# A helical minibinder on the surface of FliW

A tryptophan sits on a strand of the bacterial flagellar assembly factor FliW, with phenylalanines and valines nearby and acidic residues farther along the surface. This site is the target for a 66-residue minibinder built from three helices.

Target sequence: MSDSETGAKEMIVIKSSRFGDLEVAKETLIEFPTGLIGFPKANTFIMIDHKPPFSWLQSAEDPNLAFVVIDGFEFGQAFDLKPPLGDKDCDFQPDDEYAILLIVTVRPDPRQTTANLKAPLFVNIRNRKGVQVIFDDSRYSTRHPLWTEDAAAPNAQEESPKEDSGLEGEGK

Starting binder: MKTELEKELDKKMKEFMEAIEKLLLKDEELRKERIELMRKLSVSEENLSKENKAKVIQAWLDQFEQ

Backbone model:
């Protein structure tokens, strides 16, 4: 009982230690031509959407390699992340739809769960090619907590702090 | 129709999502658009065998047990 007609004629089997053998249409593959950081030979993945905003990203090459990812658009800070326009491998065009995937380290206590905002994955929806980019900006952490941004002190400025003229004096 | 494992995952995921709710996108229409975009990248559930689906559920439960 399979009506997974994706338009592709070719089915492939991806082996996974977590998920078993996955029979998927070849067109569902997501290519990372330069791999991921630390995994330069992991060039092909599938994504298993199960519990939005979280998904699994399973390597087609390494059965033991899979990541939990979250849609970065769910994070307010991720709105500032833009795909590398003109990247030769992924061909991002200005109006292309794209996903920002952040690798997540899940913990039983949500306060210990983190996302890697410093090295997001951009995936071009049109051609299903992605690239992992490292942003050299101190605002982005490889272990960004998923819960602390909105739990800031009640007097945290919601938009633009006034001038913080740079002095450390505490005129309380 | 839900299995026992699915019910357990739904409960744990609901608790987890409630704990991080303040970080999540609040605009429901925009969130629906993002979910659909992510589904465009994903394998269709029809391509997943019953065994695959059970293992996906277990893999999530294992994440909550570390």
């Amino acid at each position: 009982m399979s009506d997974s007609e994706t338009g592709a004629k070719e089915m492939i089997v991806i082996k996974s230690s977590r998920f078993g053998d996955l029979e998927v249409a070849k067109e569902t593959l997501i290519e990372f031509p330069t791999g991921l950081i630390g995994f330069p030979k992991a060039n092909t993945f599938i994504m298993i959407d199960h519990k939005p905003p979280f998904s699994w990203l399973q390597s087609a090459e390494d059965p033991n390699l899979a990541f939990v990812v979250i849609d970065g658009f769910e994070f307010g800070q991720a709105f500032d992340l833009k795909p590398p326009l003109g990247d030769k491998d992924c061909d991002f065009q200005p109006d292309d739809e794209y996903a920002i995937l952040l690798i997540v380290t899940v913990r039983p206590d949500p306060r210990q769960t983190t996302a890697n905002l410093k090295a997001p994955l951009f995936v071009n929806i049109r051609n299903r090619k992605g690239v992992q980019v490292i942003f050299d900006d101190s605002r982005y952490s490889t272990r960004h907590p998923l819960w602390t941004e909105d739990a800031a002190a009640p007097n945290a400025q919601e938009e633009s702090p006034k001038e913080d003229s740079g002095l450390e004096g505490e005129g309380k | 129709m839900k299995t026992e494992l699915e019910k357990e995952l739904d409960k744990k995921m609901k608790e987890f999502m409630e704990a991080i709710e303040k970080l999540l996108l609040k605009d429901e229409e925009l969130r629906k658009e993002r979910i659909e975009l992510m589904r465009k990248l994903s394998v269709s559930e029809e391509n997943l065998s019953k065994e695959n689906k059970a293992k996906v559920i277990q893999a999530w439960l294992d994440q909550f047990e570390q």

Every structure and outcome here comes from computation, so the verdicts reflect predicted interfaces rather than measured affinities. Each mutant carries one or more replacements in the binder and is compared with the parent, the best design so far. Only an improvement becomes the new parent.

## Helix 2 and the end of helix 1

The first mutant combines L9I, K40R and E65D, and is predicted to bind worse than its parent. On helix 2, Arg40 keeps lysine's salt bridge to target Glu97 and backbone hydrogen bond to target Arg128. Binder position 9 has no lasting contact either way, while position 65 loses a faint touch on target Pro108. These small differences don't explain the decline.

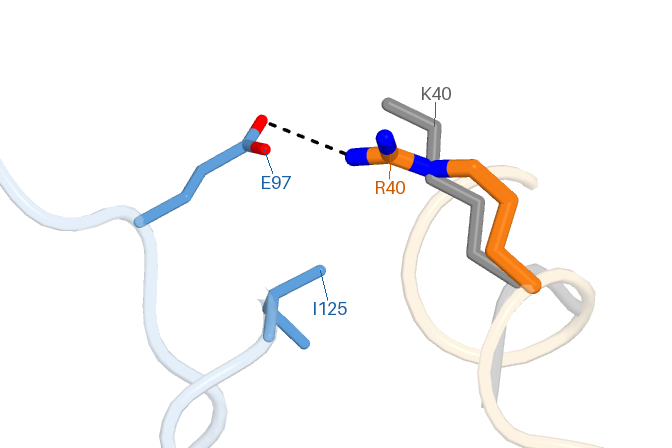
K40R beside target Glu97 and Ile125, with the old side chain in gray, the new one in orange and target residues in blue. Dashes in these pictures mark polar contacts in a single prediction; the description keeps to bonds found in a majority of the models.

Once L9G, K14E and L23G are made, the modelled interaction is about as strong as the parent's. Binder positions 9 and 14 make no stable contact before or after. Leu23, at the end of helix 1, rests against target Phe75 and Leu146, whereas glycine only skims the surface. New contacts elsewhere, including binder Ile20 against target Trp147, may compensate.

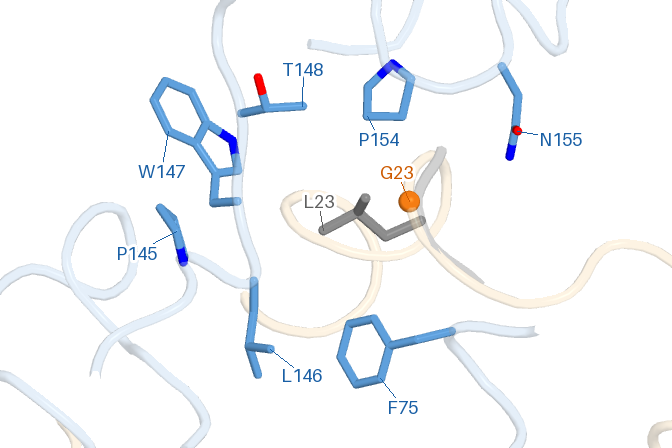
L23G among target Phe75, Leu146, Trp147 and Asn155.

Together, A19I, L23Q and K55G make the design bind better in the prediction. The larger Ile19 extends alanine's contact with target Pro110 to Arg111 and Trp147. Gln23 lies against target Leu146 and Trp147 and hydrogen-bonds to Thr148, while Gly55 on helix 3 gives up most of lysine's contact with target Phe19. A closer fit along helix 1 is a plausible cause, though no replacement is tested alone. This mutant becomes the parent.

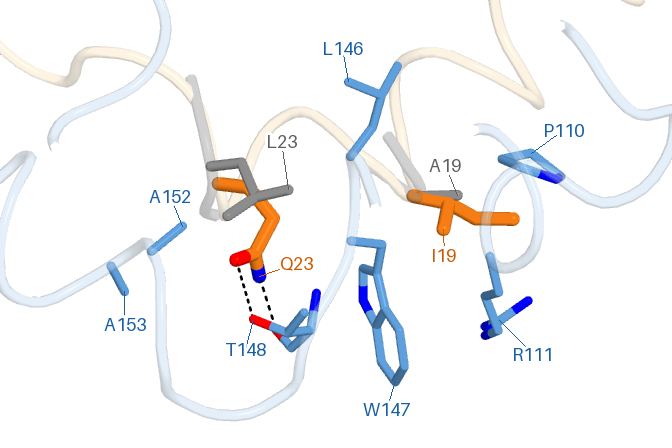
L23Q and A19I near target Pro110, Arg111, Leu146, Trp147 and Thr148.

## Helix 3 and the hydrophobic patches

Following N52L, predicted affinity falls sharply relative to the parent. Asn52 on helix 3 hydrogen-bonds to the backbone of target Phe19 and Asp21. Leucine nestles against target Phe19 and Leu22 but has no polar side-chain atoms, so hydrophobic contact seems a poor substitute for those bonds.

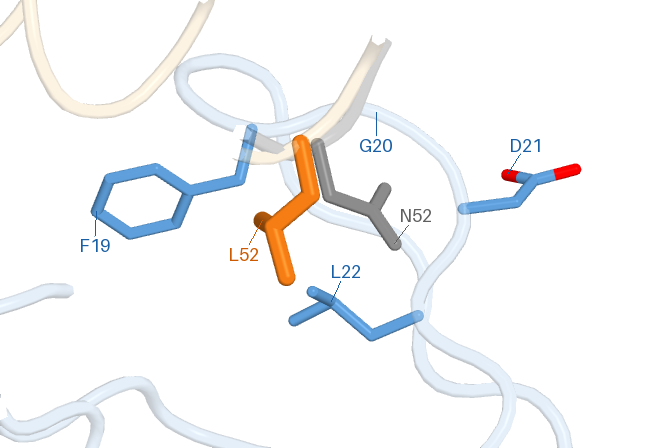
N52L next to target Phe19, Gly20, Asp21 and Leu22.

With I20L, L24N and L41A installed, the design is expected to be a weaker binder. Leu41, at the end of helix 2, fills a pocket formed by target Ile30, Met47, Val123 and Ile125. Alanine keeps only the backbone bond to target Arg128. The emptied pocket is a likely cost, but binder position 20 also leaves target Phe54, and position 24 leaves target Phe75.

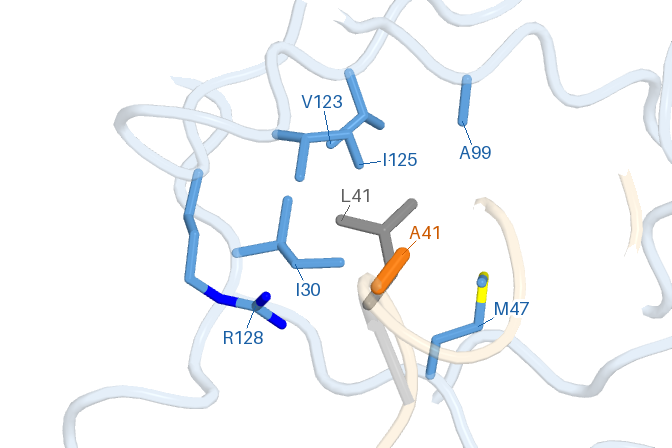
L41A with target Ile30, Met47, Val123, Ile125 and Arg128.

Set against the parent, E51Y is predicted to be far worse. Glu51 on helix 3 only brushes target Phe19, but tyrosine settles onto target Leu22. Its binder neighbor Asn52 loses its own contact with that leucine and both side-chain bonds to the target backbone, though it gains other contacts with target Phe19. The bulky ring appears to displace a useful neighbor.

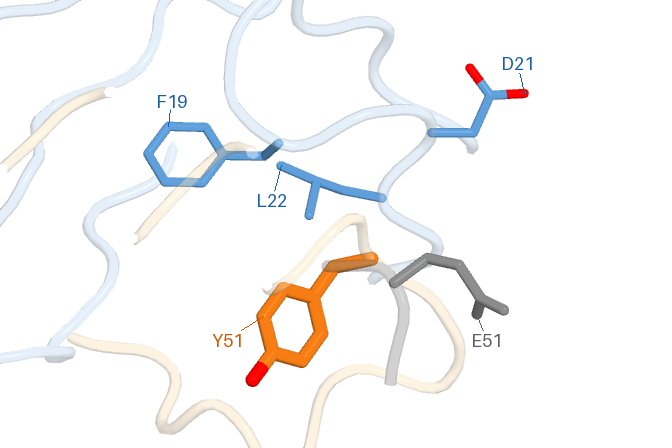
E51Y alongside target Phe19, Asp21 and Leu22.

After F64M, the computed interaction is essentially preserved. Phe64, near the end of helix 3, leans on target Val106, while methionine merely grazes target Pro108. That aromatic contact looks dispensable.

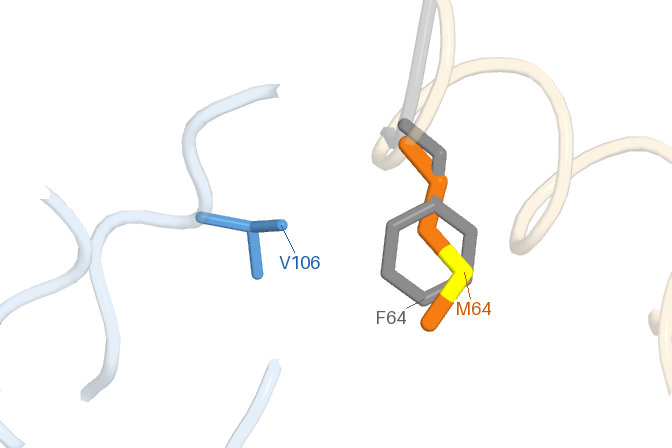
F64M beside target Val106.

The combination of I20L, Q63H and F64Y makes predicted binding much worse. Leu20 still meets target Phe54 and Leu146, and His63 keeps glutamine's target partners Trp56, Val68 and Val106. Tyr64 loosens its hold on target Val106, but F64M loses that contact without a penalty. The contacts leave so large a drop unexplained.

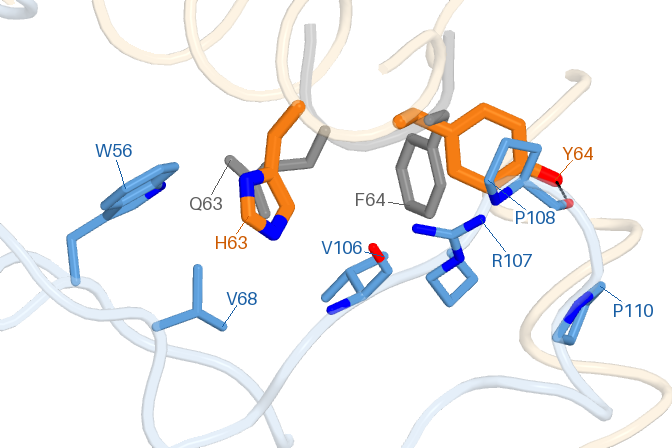
Q63H and F64Y near target Trp56, Val68, Val106 and Pro108.

## Target Glu74 and the surrounding surfaces

Computed affinity decreases from the parent's following R31N. Arg31 on helix 2 forms a salt bridge with target Glu74, and the shorter, neutral asparagine finds no lasting partner. Binder Leu24 also loses contact with that glutamate, and binder Leu25 loses a backbone bond to it. The arginine may therefore help seat the adjacent loop.

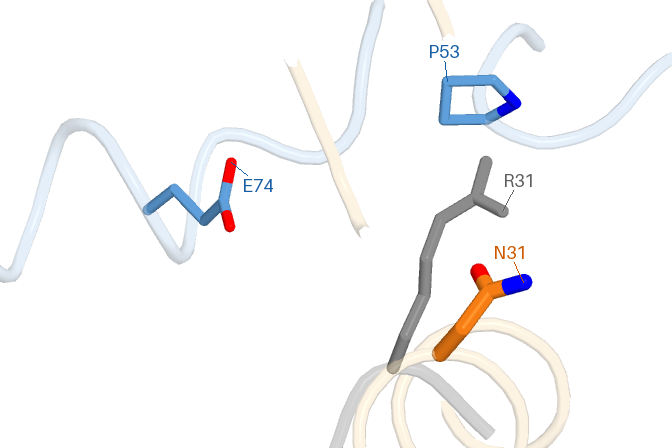
R31N with target Pro53 and Glu74.

With L41M, N52R and W60V in place, the model predicts a far inferior binder. It yields no reliable placement on the target, so the new contacts are unknown. In the parent, Leu41 fills its pocket, Asn52 bonds to the target backbone, and Trp60 covers target Phe54, Trp56 and Val68. Disturbing all three may remove too much support at once.

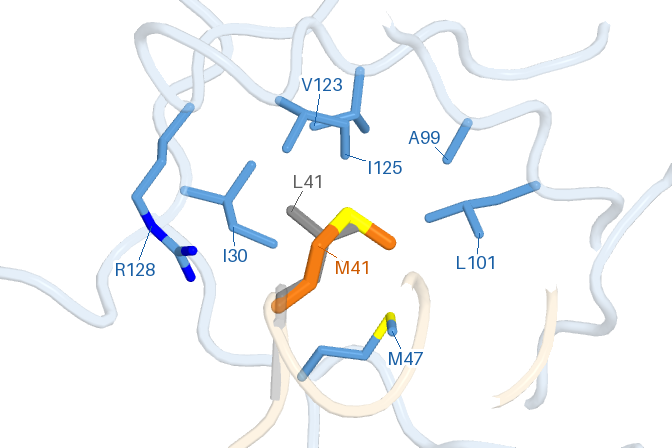
L41M shown with target Ile30, Met47, Val123 and Ile125.

The mutant carrying D10G, L24I and R31K comes out worse than the parent in the prediction. Lys31 keeps a positive charge but loses the salt bridge to target Glu74. In the loop, Ile24 moves from target Glu74 and Phe75 to Pro53, while Gly10 drops a slight contact with target Lys51. As with R31N, a looser grip on the glutamate may be responsible, although the effects cannot be separated.

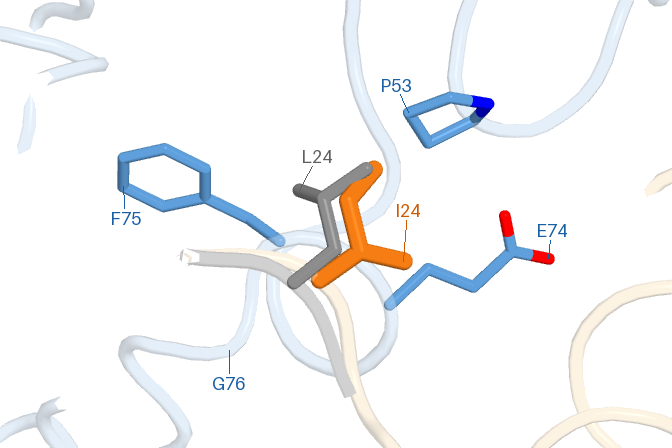
L24I near target Pro53, Glu74 and Phe75.

Once I20Y, L37A and S42D are made, the modelled interaction is weakened. Tyr20 adds hydrogen bonds to target Pro110 and Thr113, and Asp42 trades serine's contact with target Asp49 for a bond to the backbone of target His50. On helix 2, however, Ala37 loses most of leucine's packing against target Glu97, Ala99 and Ile125. That loss may outweigh the new bonds.

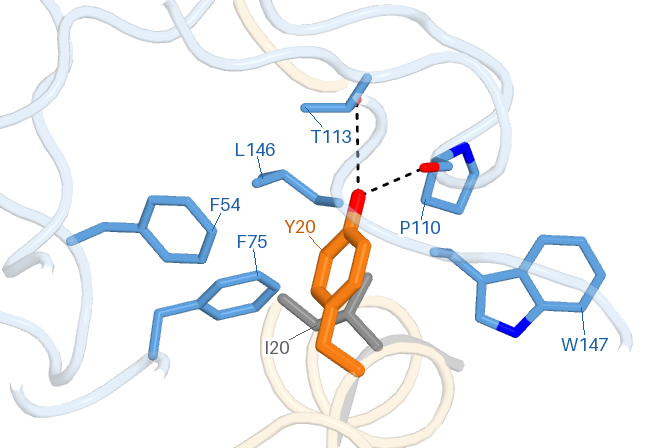
I20Y among target Phe54, Pro110, Thr113, Leu146 and Trp147.

## Hydrogen bonds along helices 1 and 3

Q23M makes no appreciable difference to predicted binding. Methionine gives up glutamine's hydrogen bonds to target Thr148 but lies along target Leu146, Trp147 and Thr148. Packing by a long, flexible side chain seems to serve about as well here. The parent keeps Gln23.

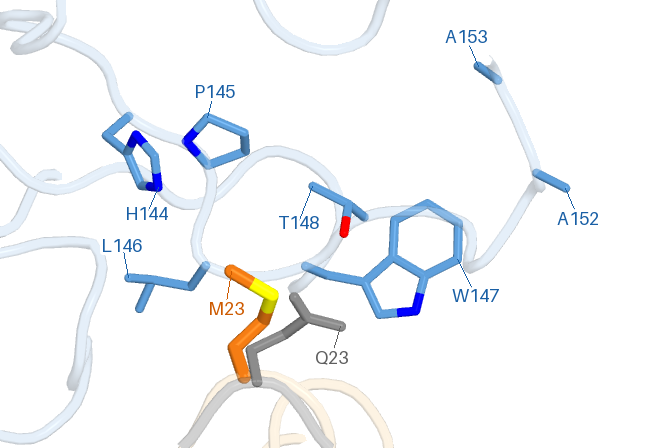
Q23M beside target Leu146, Trp147 and Thr148.

Following L25M, N52R and A59S, predicted affinity drops far below the parent's. Arg52 retains asparagine's bonds to the backbone of target Phe19 and Asp21, so their loss cannot be the explanation here. Met25 loses leucine's packing and backbone bond with target Glu74, and Ser59 keeps target Phe19 and Trp56 but loses Arg18. The detached binder loop is one possible cause, and arginine's bulk is another.

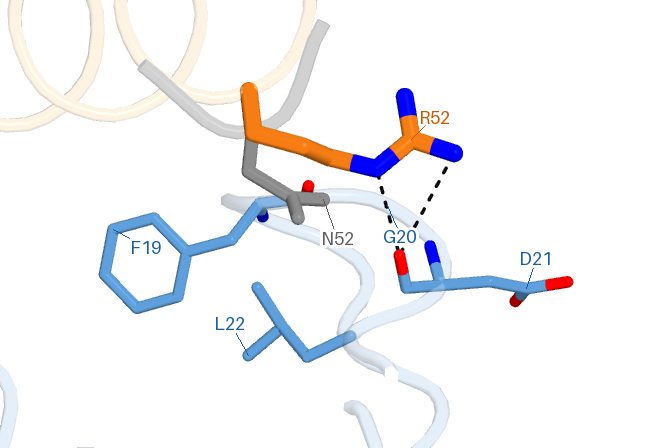
N52R next to target Phe19, Gly20, Asp21 and Leu22.

## Helix 2 and the loop that follows it

With E45Y installed, the design is predicted to be a better binder. Glu45, in the loop between helices 2 and 3, has no regular partner, whereas tyrosine rests against target His50. Nearby, binder Val43 gains a backbone hydrogen bond with target Asp49 and a contact with target Thr28. The ring may steady the loop, and removing a negative charge near that aspartate could also help. This mutant becomes the parent.

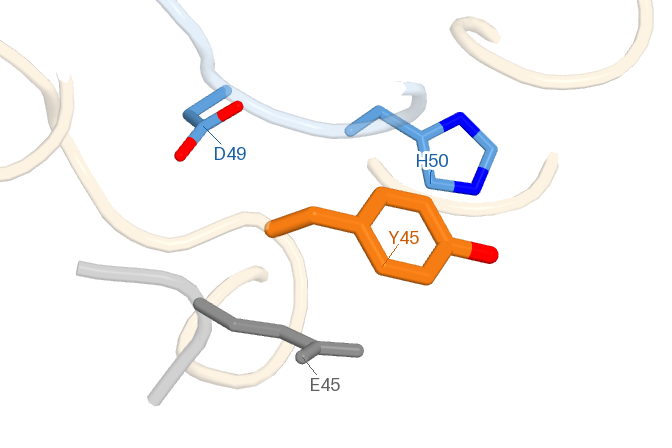
E45Y beside target Asp49 and His50.

Against this parent, the mutant with Q23L, L41E and F64Y is predicted to bind far worse. Glu41 gains a salt bridge to target Arg128 but abandons target Ile30, Met47 and Val123. Leu23 retains only target Trp147, and Tyr64 slips off target Val106. A charged side chain suits a hydrophobic pocket poorly, making position 41 a reasonable suspect, though the other replacements may contribute.

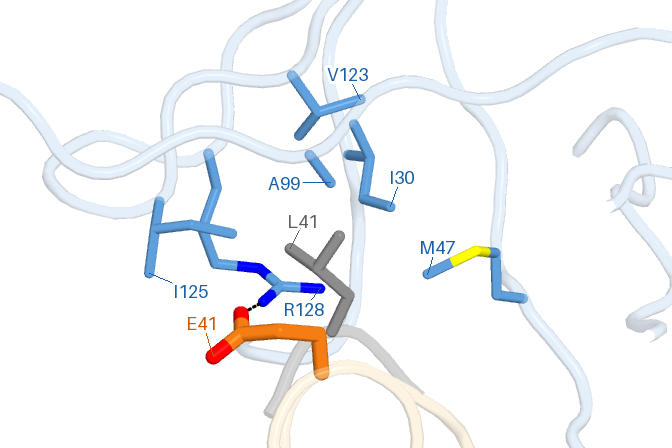
L41E with target Ile30, Met47, Val123, Ile125 and Arg128.

When V43I, G55K and W60F are made, the computed interaction weakens. Phe60 still meets target Phe54 and Trp56 but lacks tryptophan's reach to target Lys51 and Val68. Ile43 adds hydrophobic contacts yet loses the backbone bond with target Asp49, and Lys55 returns to target Phe19. Either the smaller ring or the altered loop could account for the decline.

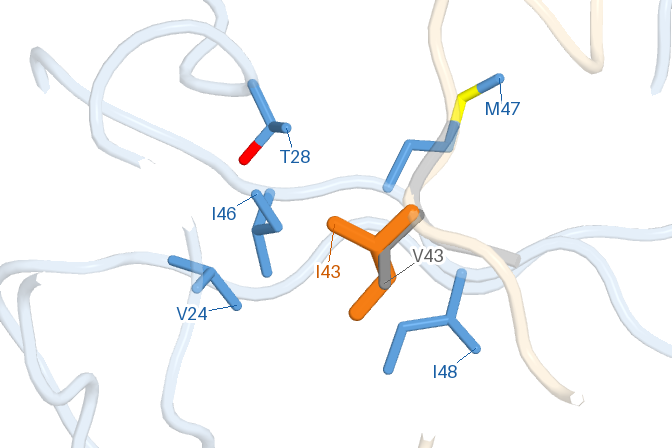
V43I among target Val24, Thr28, Ile46, Met47 and Ile48.

R34L makes the design bind far worse in the model. Arg34 on helix 2 forms a salt bridge with target Asp71 and lies against target Phe73. With leucine there, the binder shifts position: Leu34 lands on target Trp56, Val68 and Val106, and the first binder loop loses contacts with target Glu74. The charge pair probably helps keep the interface in register.

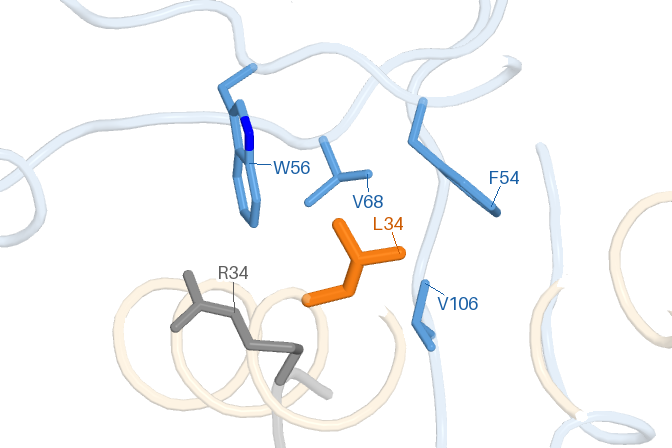
R34L near target Phe54, Trp56, Val68 and Val106, with the old binder superimposed on the new pose.

## The whole interface

The best design carries A19I, L23Q, E45Y and K55G, and is predicted to bind far better than the start, with a confidently modelled interface.

Final binder: MKTELEKELDKKMKEFMEIIEKQLLKDEELRKERIELMRKLSVSYENLSKENKAGVIQAWLDQFEQ

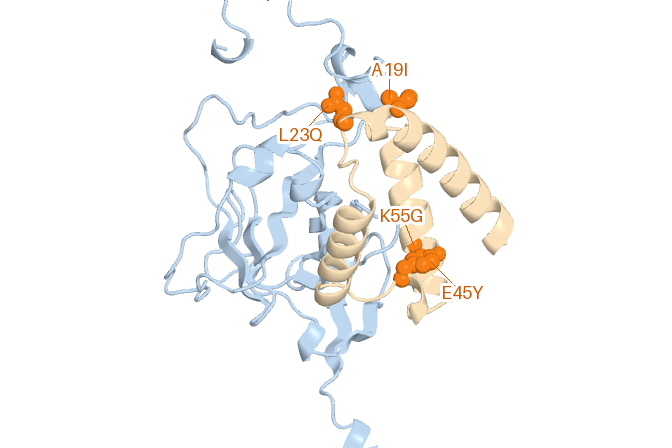
The final complex, with FliW in pale blue, the binder in pale orange and side chains that differ from the start as orange spheres.

The clearest preferences come from single replacements. The predictions favor binder Arg31 and Arg34 opposite target Glu74 and Asp71, a compact hydrogen-bonding Asn52 against the backbone of target Phe19 and Asp21, and an aromatic Tyr45 on target His50. Binder positions 23 and 64 are more forgiving, and each accepts methionine.

Combined replacements suggest, less firmly, leucines at binder positions 37 and 41 for the hydrophobic surface around target Ile125, and a large ring at position 60 over target Phe54, Trp56 and Val68. They also point to binder Ile19 against target Pro110 and Trp147, and to keeping the backbone bonds of binder Leu25 and Val43.

The predictions argue against swapping either arginine for a short neutral residue, putting leucine at binder position 52 or crowding it with a ring at 51, and, more tentatively, placing a tiny or charged side chain at position 41.